# Mutating a minibinder against a DinB-like protein

## The starting design

The starting design was a helical minibinder of 67 residues, modelled against a DinB-like domain-containing protein from Bacteroidota. The target sequence may represent a single domain. Every structure and effect described here was computed, and none was measured.

Target: MNTEIQSIIHRIENVNNGEPWFGRAVFSIMDEVDSATAFEKPAGAPHSLIELLYHMITWADFTLKRLEKDIITDLKAAEELDWRKIDPKQHSWKKGLKEFKTIHKKIITLLKKKGDAFLNEKVDYRKYNYRFLLNGMIEHTIYHLGQVAYLNKMLS

Starting binder: QPYINLSIRGMSRFLEAIAKKHPELYKKLDKVDEESVQQLLNDAELAAQLGFTPEEWAIIREHALAQ

The two are predicted to dock like this:
């Protein structure tokens, strides 16, 4: 019988790389972004495509660090990088997307070592469990994918 | 005294701050469920019943108010 954690792993894989209910996988949509237009910030837009990408990286990396039982200062550090300043010499769509995919591969690798009981464990220094954290990460990715897809269409 | 109710992020910041500055107090708070933590923030008598000293309760409130 499928375990709950195997269902969560499947949902991450399907949303990112498979055939989600909303049609197109996260990584497929993000692969279509033109690297040159990723830096454009149209008038009235609060963020560029590359700002959205690095925002998603920050919070996916936060999730990875919690799974790795990292140090307690990580929420403050993540909040300082919430909407980091983009430097084209250090940040690019291609490099960031590779990093984002790598973070998700690491998360899935760690989750494959866990059973369902892990989902009920309290996240260190939190009053919520890993089920809440992982579902939150998936929701956050889908939420911002909508922004990425919409903004990419506007810039096209 | 101001009433304190912490959001999910506020609770996380509060617990991280306590763990960093007061690790033994954090170990005590770690054992208490979320609802009881929210209640003890506003109830010195409950805090005492849960094993927190008046000095510890003052530290707890100080950190929670900073969030």
């Amino acid at each position: 019988m499928n375990t709950e954690i195997q269902s969560i792993i499947h949902r991450i894989e399907n949303v990112n790389n498979g055939e989600p209910w909303f049609g197109r996988a996260v990584f497929s949509i993000m692969d279509e972004v033109d690297s040159a237009t990723a830096f454009e910030k149209p008038a009235g837009a609060p963020h560029s495509l590359i700002e959205l990408l690095y925002h998603m990286i920050t919070w996916a990396d936060f999730t990875l660090k919690r799974l790795e039982k990292d140090i307690i200062t990580d929420l403050k550090a993540a909040e300082e990088l919430d909407w980091r300043k983009i430097d084209p010499k250090q940040h690019s769509w291609k490099k960031g997307l590779k990093e984002f995919k790598t973070i998700h591969k690491k998360i899935i690798t760690l989750l494959k070592k866990k059973g369902d009981a892990f989902l009920n464990e309290k996240v260190d220094y939190r009053k919520y469990n890993y089920r809440f954290l992982l579902n939150g990460m998936i929701e956050h990715t889908i939420y911002h994918l909508g922004q990425v897809a919409y903004l990419n269409k506007m810039l096209s | 005294q101001p009433y304190i109710n912490l959001s999910i992020r506020g609770m996380s910041r509060f617990l991280e701050a306590i763990a960093k500055k007061h690790p033994e107090l954090y170990k005590k708070l770690d054992k208490v469920d979320e609802e009881s933590v929210q209640q003890l923030l506003n109830d010195a008598e409950l805090a005492a019943q849960l094993g927190f000293t008046p000095e510890e309760w003052a530290i707890i409130r100080e950190h929670a108010l900073a969030q």

The binder's first helix lay along a target loop. Binder Ile8 packed against target Tyr128 and Phe132, Met11 against Lys127, Leu15 against Tyr125, Arg126 and Lys127, and Ala19 against Tyr125. Among the binder's polar residues, Ser12 hydrogen-bonded to target Arg126, Arg13 paired with Glu79, Glu16 paired with Arg66 and Arg126, and Arg9 rested on Trp59. Further along, binder residues 26 to 34 met target Lys122, Tyr125 and Lys127.

Each round mutated the best design so far, called the reference, and was judged against it.

## Round 1: R13H + A19V

With R13H + A19V, the modelled interface deteriorated. In the first helix, binder Arg13 had formed a salt bridge with target Glu79, and Ala19 had touched target Tyr125. Histidine is shorter than arginine and mostly uncharged, while valine is bulkier than alanine. The variant had no reliable placement, leaving the responsible mutation unidentified.

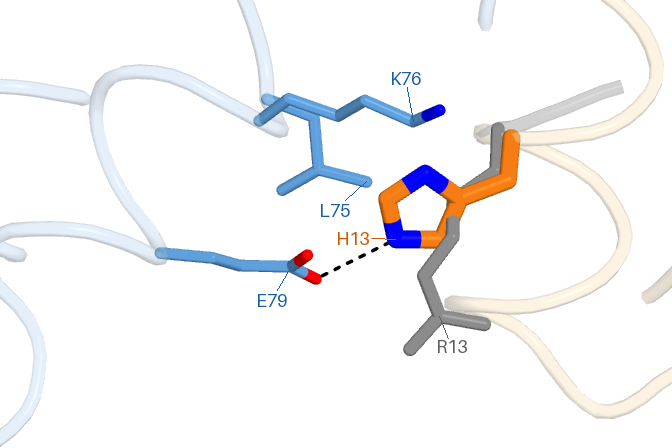
R13H near target Leu75, Lys76 and Glu79, with the old side chain gray, the new one orange and target residues blue. In every panel, a dashed line is a polar contact in that particular model; the text counts only contacts that most of the models share.

## Round 2: E16R + K20R + Y26F

E16R + K20R + Y26F was predicted to bind much more weakly. No dependable complex emerged. Reversing the charge of binder Glu16 probably brought repulsion from target Arg66 and Arg126. Binder Tyr26, in the second helix, also lost the hydroxyl available for its hydrogen bond to the target's Tyr125 backbone. Binder Lys20 had no steady partner.

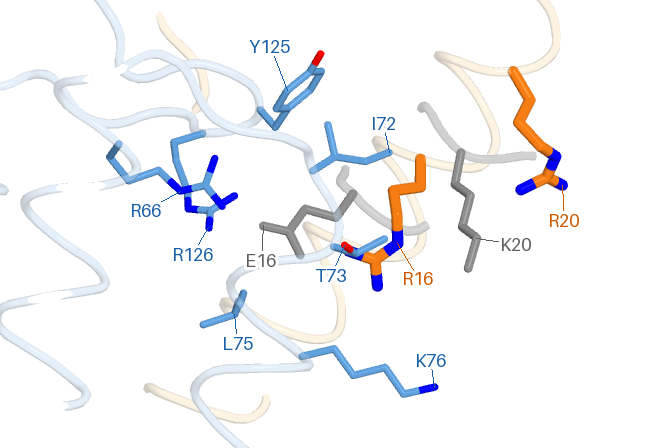
E16R and K20R overlaid on the reference pose, near target Arg66, Leu75 and Arg126.

## Round 3: R9A + L15W

R9A + L15W was computed to be strongly unfavorable, and the binder's position became uncertain. Alanine removed most of the side chain that had covered target Trp59. Tryptophan may have been too large for the space binder Leu15 filled against target residues 125 to 127.

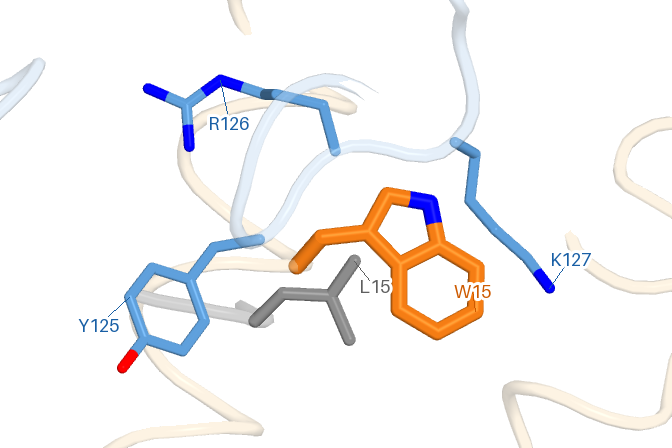
L15W beside target Tyr125, Arg126 and Lys127.

## Round 4: S12T + L15Q + A19V

The modelled interaction got much weaker with S12T + L15Q + A19V. Threonine kept a hydroxyl but added bulk beside target Arg126, as valine did beside target Tyr125. Glutamine put a polar amide where binder Leu15 had supplied nonpolar packing, a plausible cost that could not be checked without a trustworthy pose.

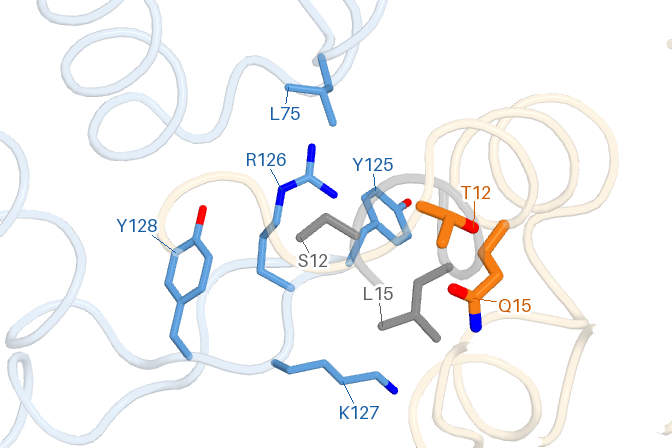
L15Q and S12T beside target residues Tyr125 through Tyr128.

## Round 5: S12K + D30E

S12K + D30E was predicted to be very harmful, yielding no convincing arrangement. Lysine placed a positive charge where serine had bonded to the positive target Arg126. Glutamate kept the charge of binder Asp30, in the second helix, but its extra length may have disturbed the salt bridge to target Lys122.

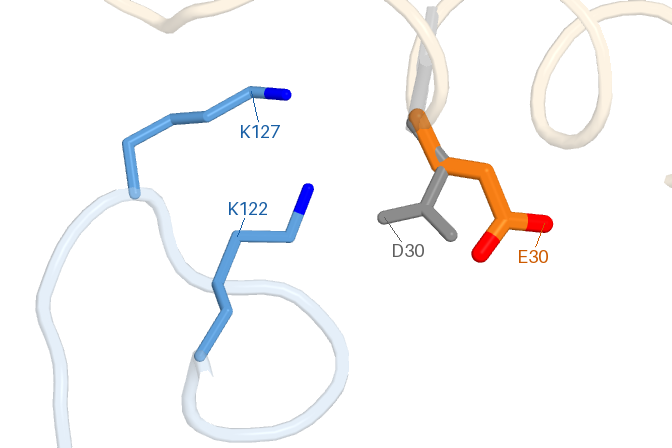
D30E superimposed on the reference pose, with target Lys122 and Lys127.

## Round 6: S12D + R13H + F14M

With S12D + R13H + F14M, the modelled interface improved. Binder Asp12 replaced serine's hydrogen bond to target Arg126 with a salt bridge. Binder His13 exchanged arginine's salt bridge to target Glu79 for a hydrogen bond and added packing on target Leu75. Position 14 made no steady target contact before or after.

These gains apparently outweighed binder Glu16 losing its contacts with target Arg66 and Leu75, although no mutation could be credited alone. The variant became the reference.

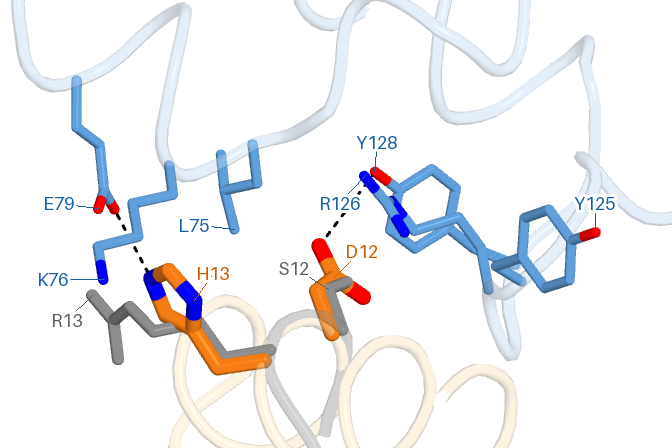
S12D and R13H with target Leu75, Glu79 and Arg126.

## Round 7: A19V + K21E + L40M

A19V + K21E + L40M made the modelled interaction far weaker. Only binder Ala19 had steadily touched the target, at Tyr125; Lys21 in the first helix and Leu40 in the third had not. With the variant's docking unresolved, the contacts offered little explanation.

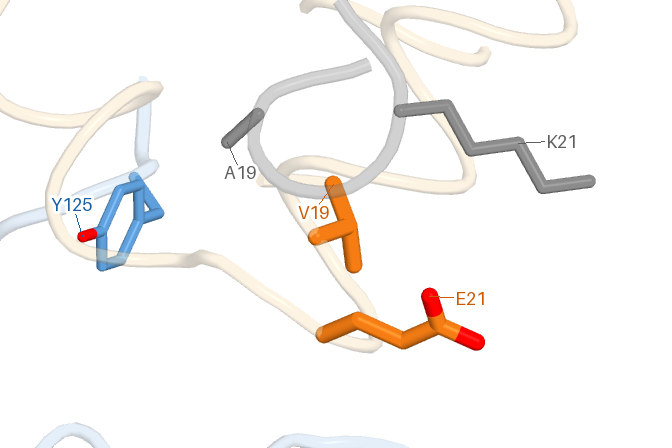
A19V and K21E laid over the reference pose, near target Tyr125.

## Round 8: L15H + D33S + E34D

L15H + D33S + E34D was computed to be highly unfavorable and could not be placed reliably. A polar ring replaced binder Leu15 against the target loop, perhaps spoiling its fit. Binder Glu34, which had packed on target Lys127 from the third helix, was shortened. Binder Asp33, in a loop, had no steady partner.

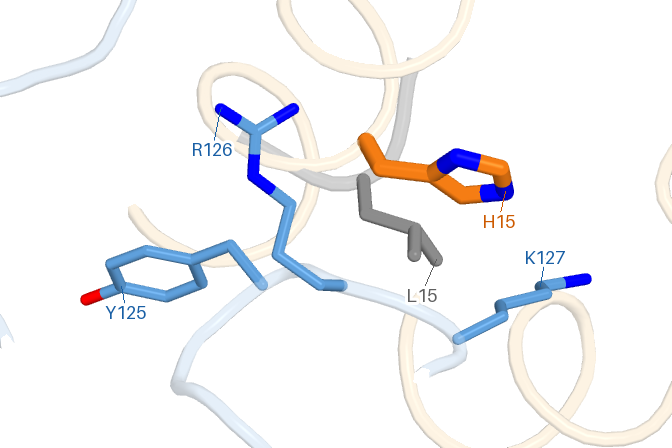
L15H against target Tyr125, Arg126 and Lys127.

## Round 9: A17E + A19V

A17E + A19V was predicted to bind far more weakly. In the binder's first helix, Ala17 had made no steady contact, and Ala19 had rested on target Tyr125. The mutations added charge and bulk, respectively, but no credible pose showed why that mattered.

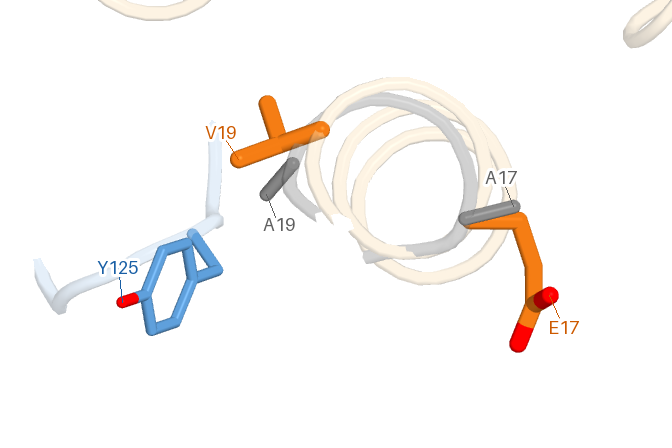
A19V and A17E overlaid on the reference pose, near target Tyr125.

## Round 10: A44P + W57R + A58E

A44P + W57R + A58E was predicted to be helpful. These positions, in the binder's fourth and fifth helices, had no steady target contacts before or after. Binder Glu16 regained its packing on target Leu75, so the effect may have come indirectly, through the binder's fold or seating. All three mutations were carried forward.

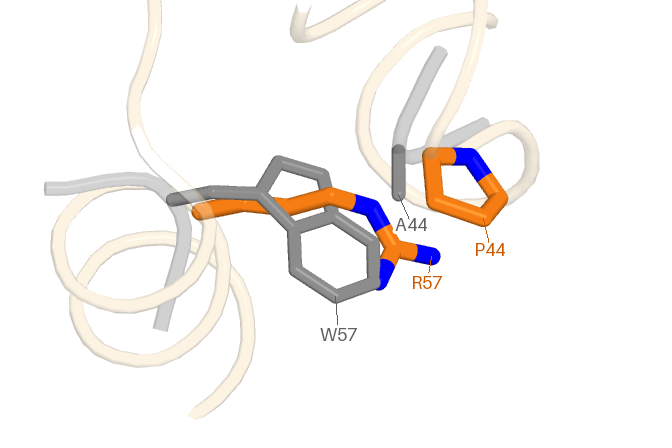
A44P and W57R, with no target residue close enough to be drawn.

## Round 11: H13R + K20Y

H13R + K20Y made the modelled interface deteriorate. Binder Arg13 recovered the salt bridge to target Glu79 but gave up histidine's packing on Leu75. Binder Lys20 had by now paired with target Asp74, whereas tyrosine found no steady partner. Either loss, or both, could explain the decline.

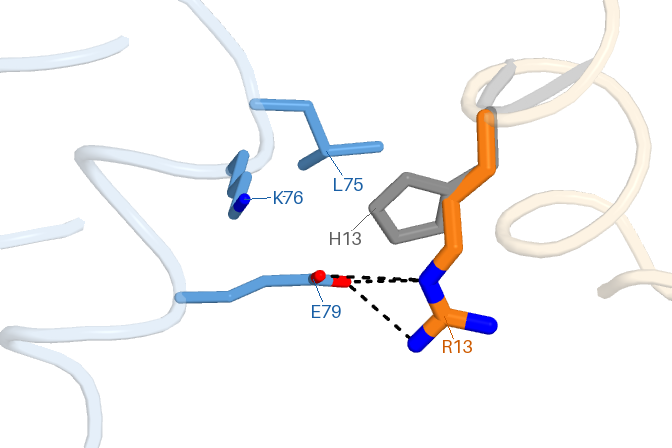
H13R near target Leu75, Lys76 and Glu79.

## Round 12: E16K + E34N + V37A

E16K + E34N + V37A was predicted to be severely harmful, leaving the binding mode undefined. Binder Glu16 had paired with target Arg126 and hydrogen-bonded to the Leu75 backbone, despite lying near the like-charged Asp74. Lysine probably could not replace those bonds. The other mutations shortened binder Glu34, which packed on target Lys127, and Val37, which only grazed it.

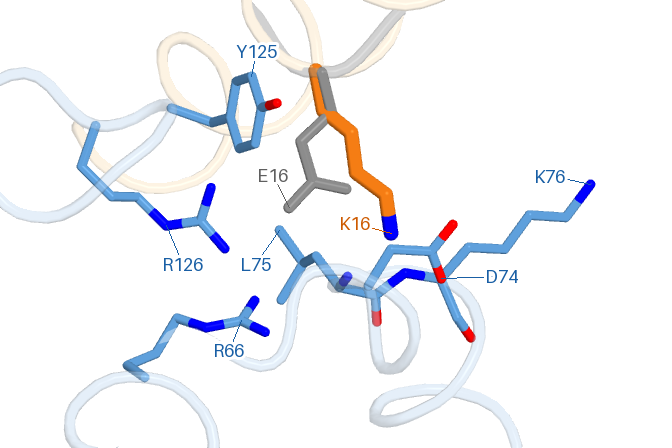
E16K superimposed on the reference pose, among target Asp74, Leu75 and Arg126.

## Round 13: R9Y + E16R + K31Y

With R9Y + E16R + K31Y, the modelled interaction got much weaker, and no pose was dependable. Binder Arg9 had come to pack on target Leu75 and pair with Glu79, a salt bridge tyrosine cannot make. Arginine at position 16 again threatened repulsion from target Arg126. Binder Lys31 had merely brushed target Lys127.

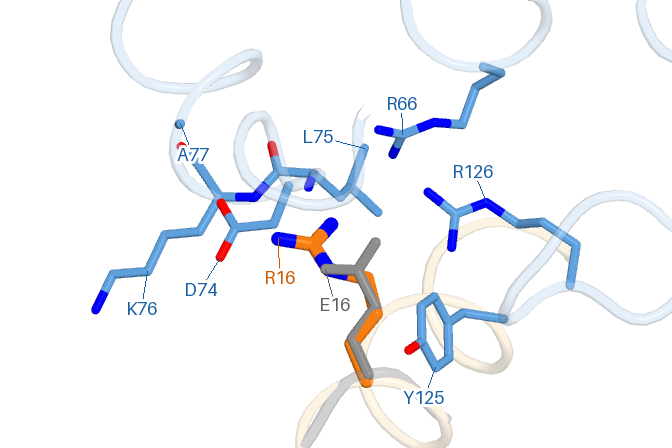
E16R laid over the reference pose, near target Asp74, Leu75 and Arg126.

## Round 14: A19L + Y26W + L29K

A19L + Y26W + L29K was computed to be very unfavorable, with no settled orientation. Binder Ala19 and Tyr26 both packed on target Tyr125, so enlarging them together may have crowded it. Binder Leu29 had bonded to target Lys127 through its backbone, and lysine added a like charge nearby.

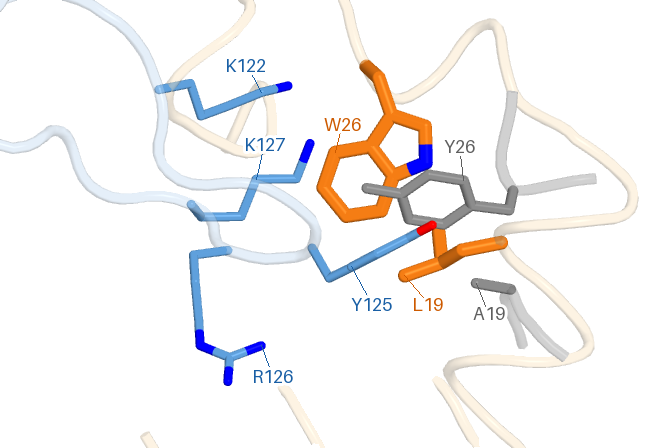
Y26W and A19L overlaid on the reference pose, with target Lys122, Tyr125 and Lys127.

## Round 15: A17E + A19V

A17E + A19V, repeated on the current reference, was predicted to bind more tightly. Binder Glu17 formed a salt bridge with target Lys76 where alanine had made no steady contact, and Val19 maintained the packing on target Tyr125. Both were kept.

This variant differed from that of round 9 only by A44P + W57R + A58E. The pair's predicted effect therefore depended on positions outside the interface, and valine at position 19 was not inherently too large.

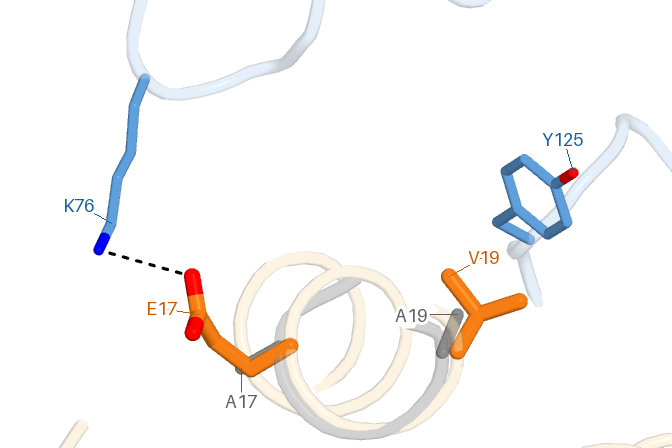
A19V and A17E with target Tyr125 and Lys76.

## Round 16: V19K + L29V + D30N

The modelled interface deteriorated sharply with V19K + L29V + D30N, and the placement became doubtful. Asparagine removed the charge that had paired binder Asp30 with target Lys122. Lysine replaced a compact nonpolar contact with target Tyr125, while valine, less suited to helices than leucine, may have disturbed the backbone bond to target Lys127.

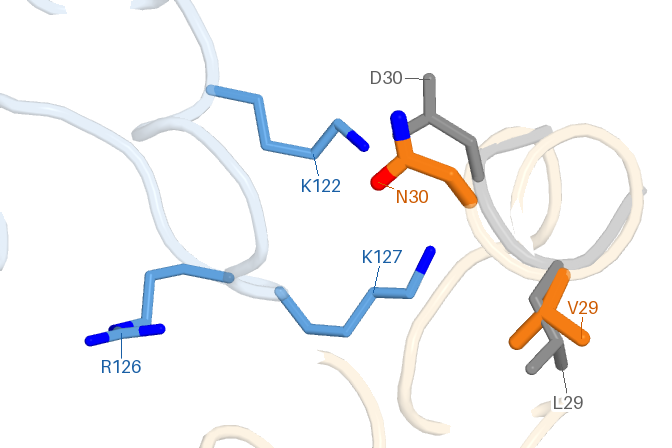
D30N and L29V superimposed on the reference pose, near target Lys122, Arg126 and Lys127.

## Round 17: L15D + E16Q

L15D + E16Q was predicted to bind much more weakly and gave no reliable complex. Aspartate lacked the nonpolar surface that binder Leu15 had laid against the target loop. Glutamine at position 16 would have eased repulsion from target Asp74 but sacrificed the salt bridge to Arg126.

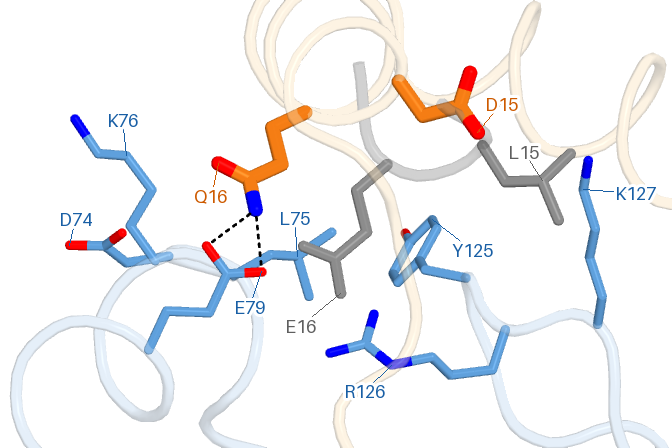
E16Q and L15D among target Asp74, Leu75, Tyr125, Arg126 and Lys127.

## Round 18: R9Q + E16M + E17W

R9Q + E16M + E17W was computed to be strongly unfavorable. Each mutation neutralized a salt-bridging residue: binder Arg9 had paired with target Glu79, Glu16 with Arg126, and Glu17 with Lys76. Their combined loss plausibly explained why no clear pose remained.

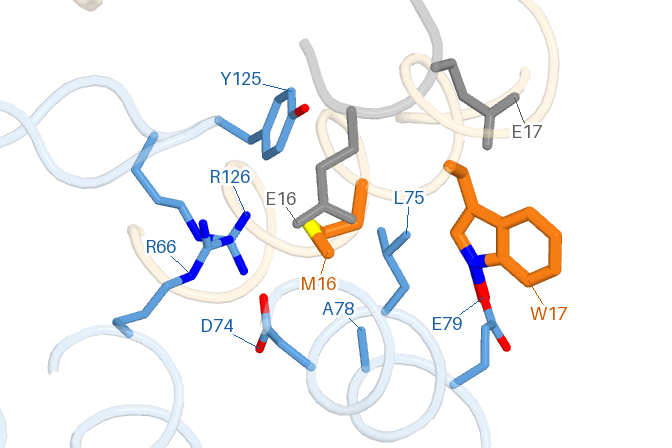
E16M and E17W near target Asp74, Leu75 and Arg126.

## Round 19: D12L + L15V + K20M

D12L + L15V + K20M made the modelled interaction far weaker, with the docking again uncertain. Leucine could not reproduce binder Asp12's salt bridge to target Arg126 or its hydrogen bond to Tyr128. Methionine removed the charge facing target Asp74, and valine probably filled Leu15's space less completely.

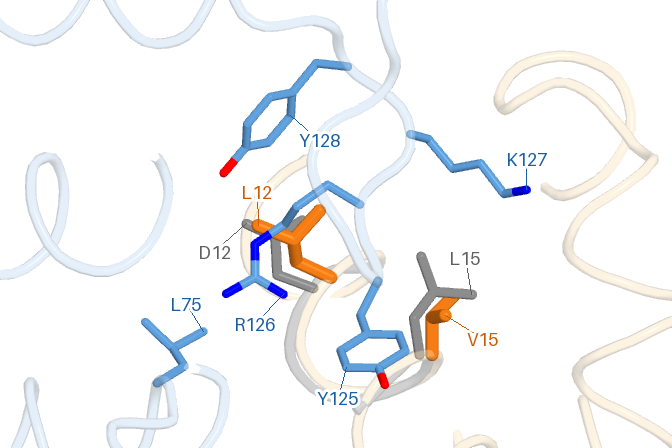
D12L and L15V laid over the reference pose, beside target residues Tyr125 through Tyr128.

## The final design

The best design came from round 15 and carried S12D + R13H + F14M + A17E + A19V + A44P + W57R + A58E. Its interface was confidently modelled, and it was predicted to bind much more tightly than the starting design.

Final binder: QPYINLSIRGMDHMLEEIVKKHPELYKKLDKVDEESVQQLLNDPELAAQLGFTPEEREIIREHALAQ

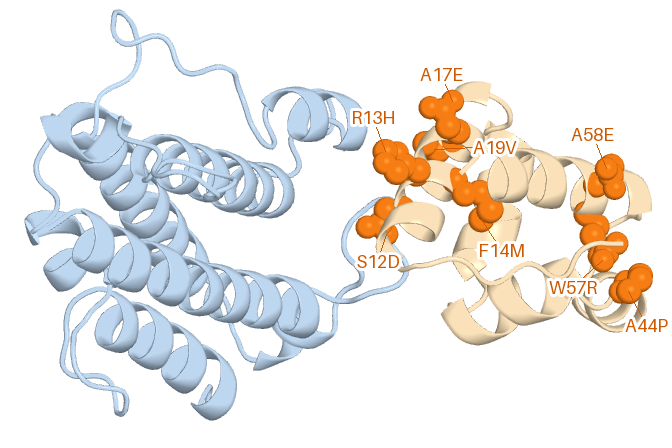
The whole final complex, with the target pale blue, the binder pale orange and side chains that differ from the start as orange spheres.

## What this target wants from a binder

The predictions favored a first helix that matched the target's charges: acidic binder residues at 12 and 16 for target Arg126 and at 17 for Lys76, with Arg9 facing Glu79 and Lys20 facing Asp74. Binder His13 combined a hydrogen bond to target Glu79 with packing on Leu75 and Lys76.

Along the target loop, the favored binder offered nonpolar Ile8, Met11 and Leu15, a compact residue at 19, and Tyr26 against target Tyr125. Binder Asp30 paired with target Lys122, while Glu34 and the backbone at 29 and 32 held target Lys127.

The predictions argued against positive charge at binder positions 12 and 16, removing established salt bridges without compensation, and replacing Leu15 with larger, smaller or polar residues. Because mutations always came in groups, these preferences remain inferences, and even distant positions could change whether an interface mutation was predicted to help.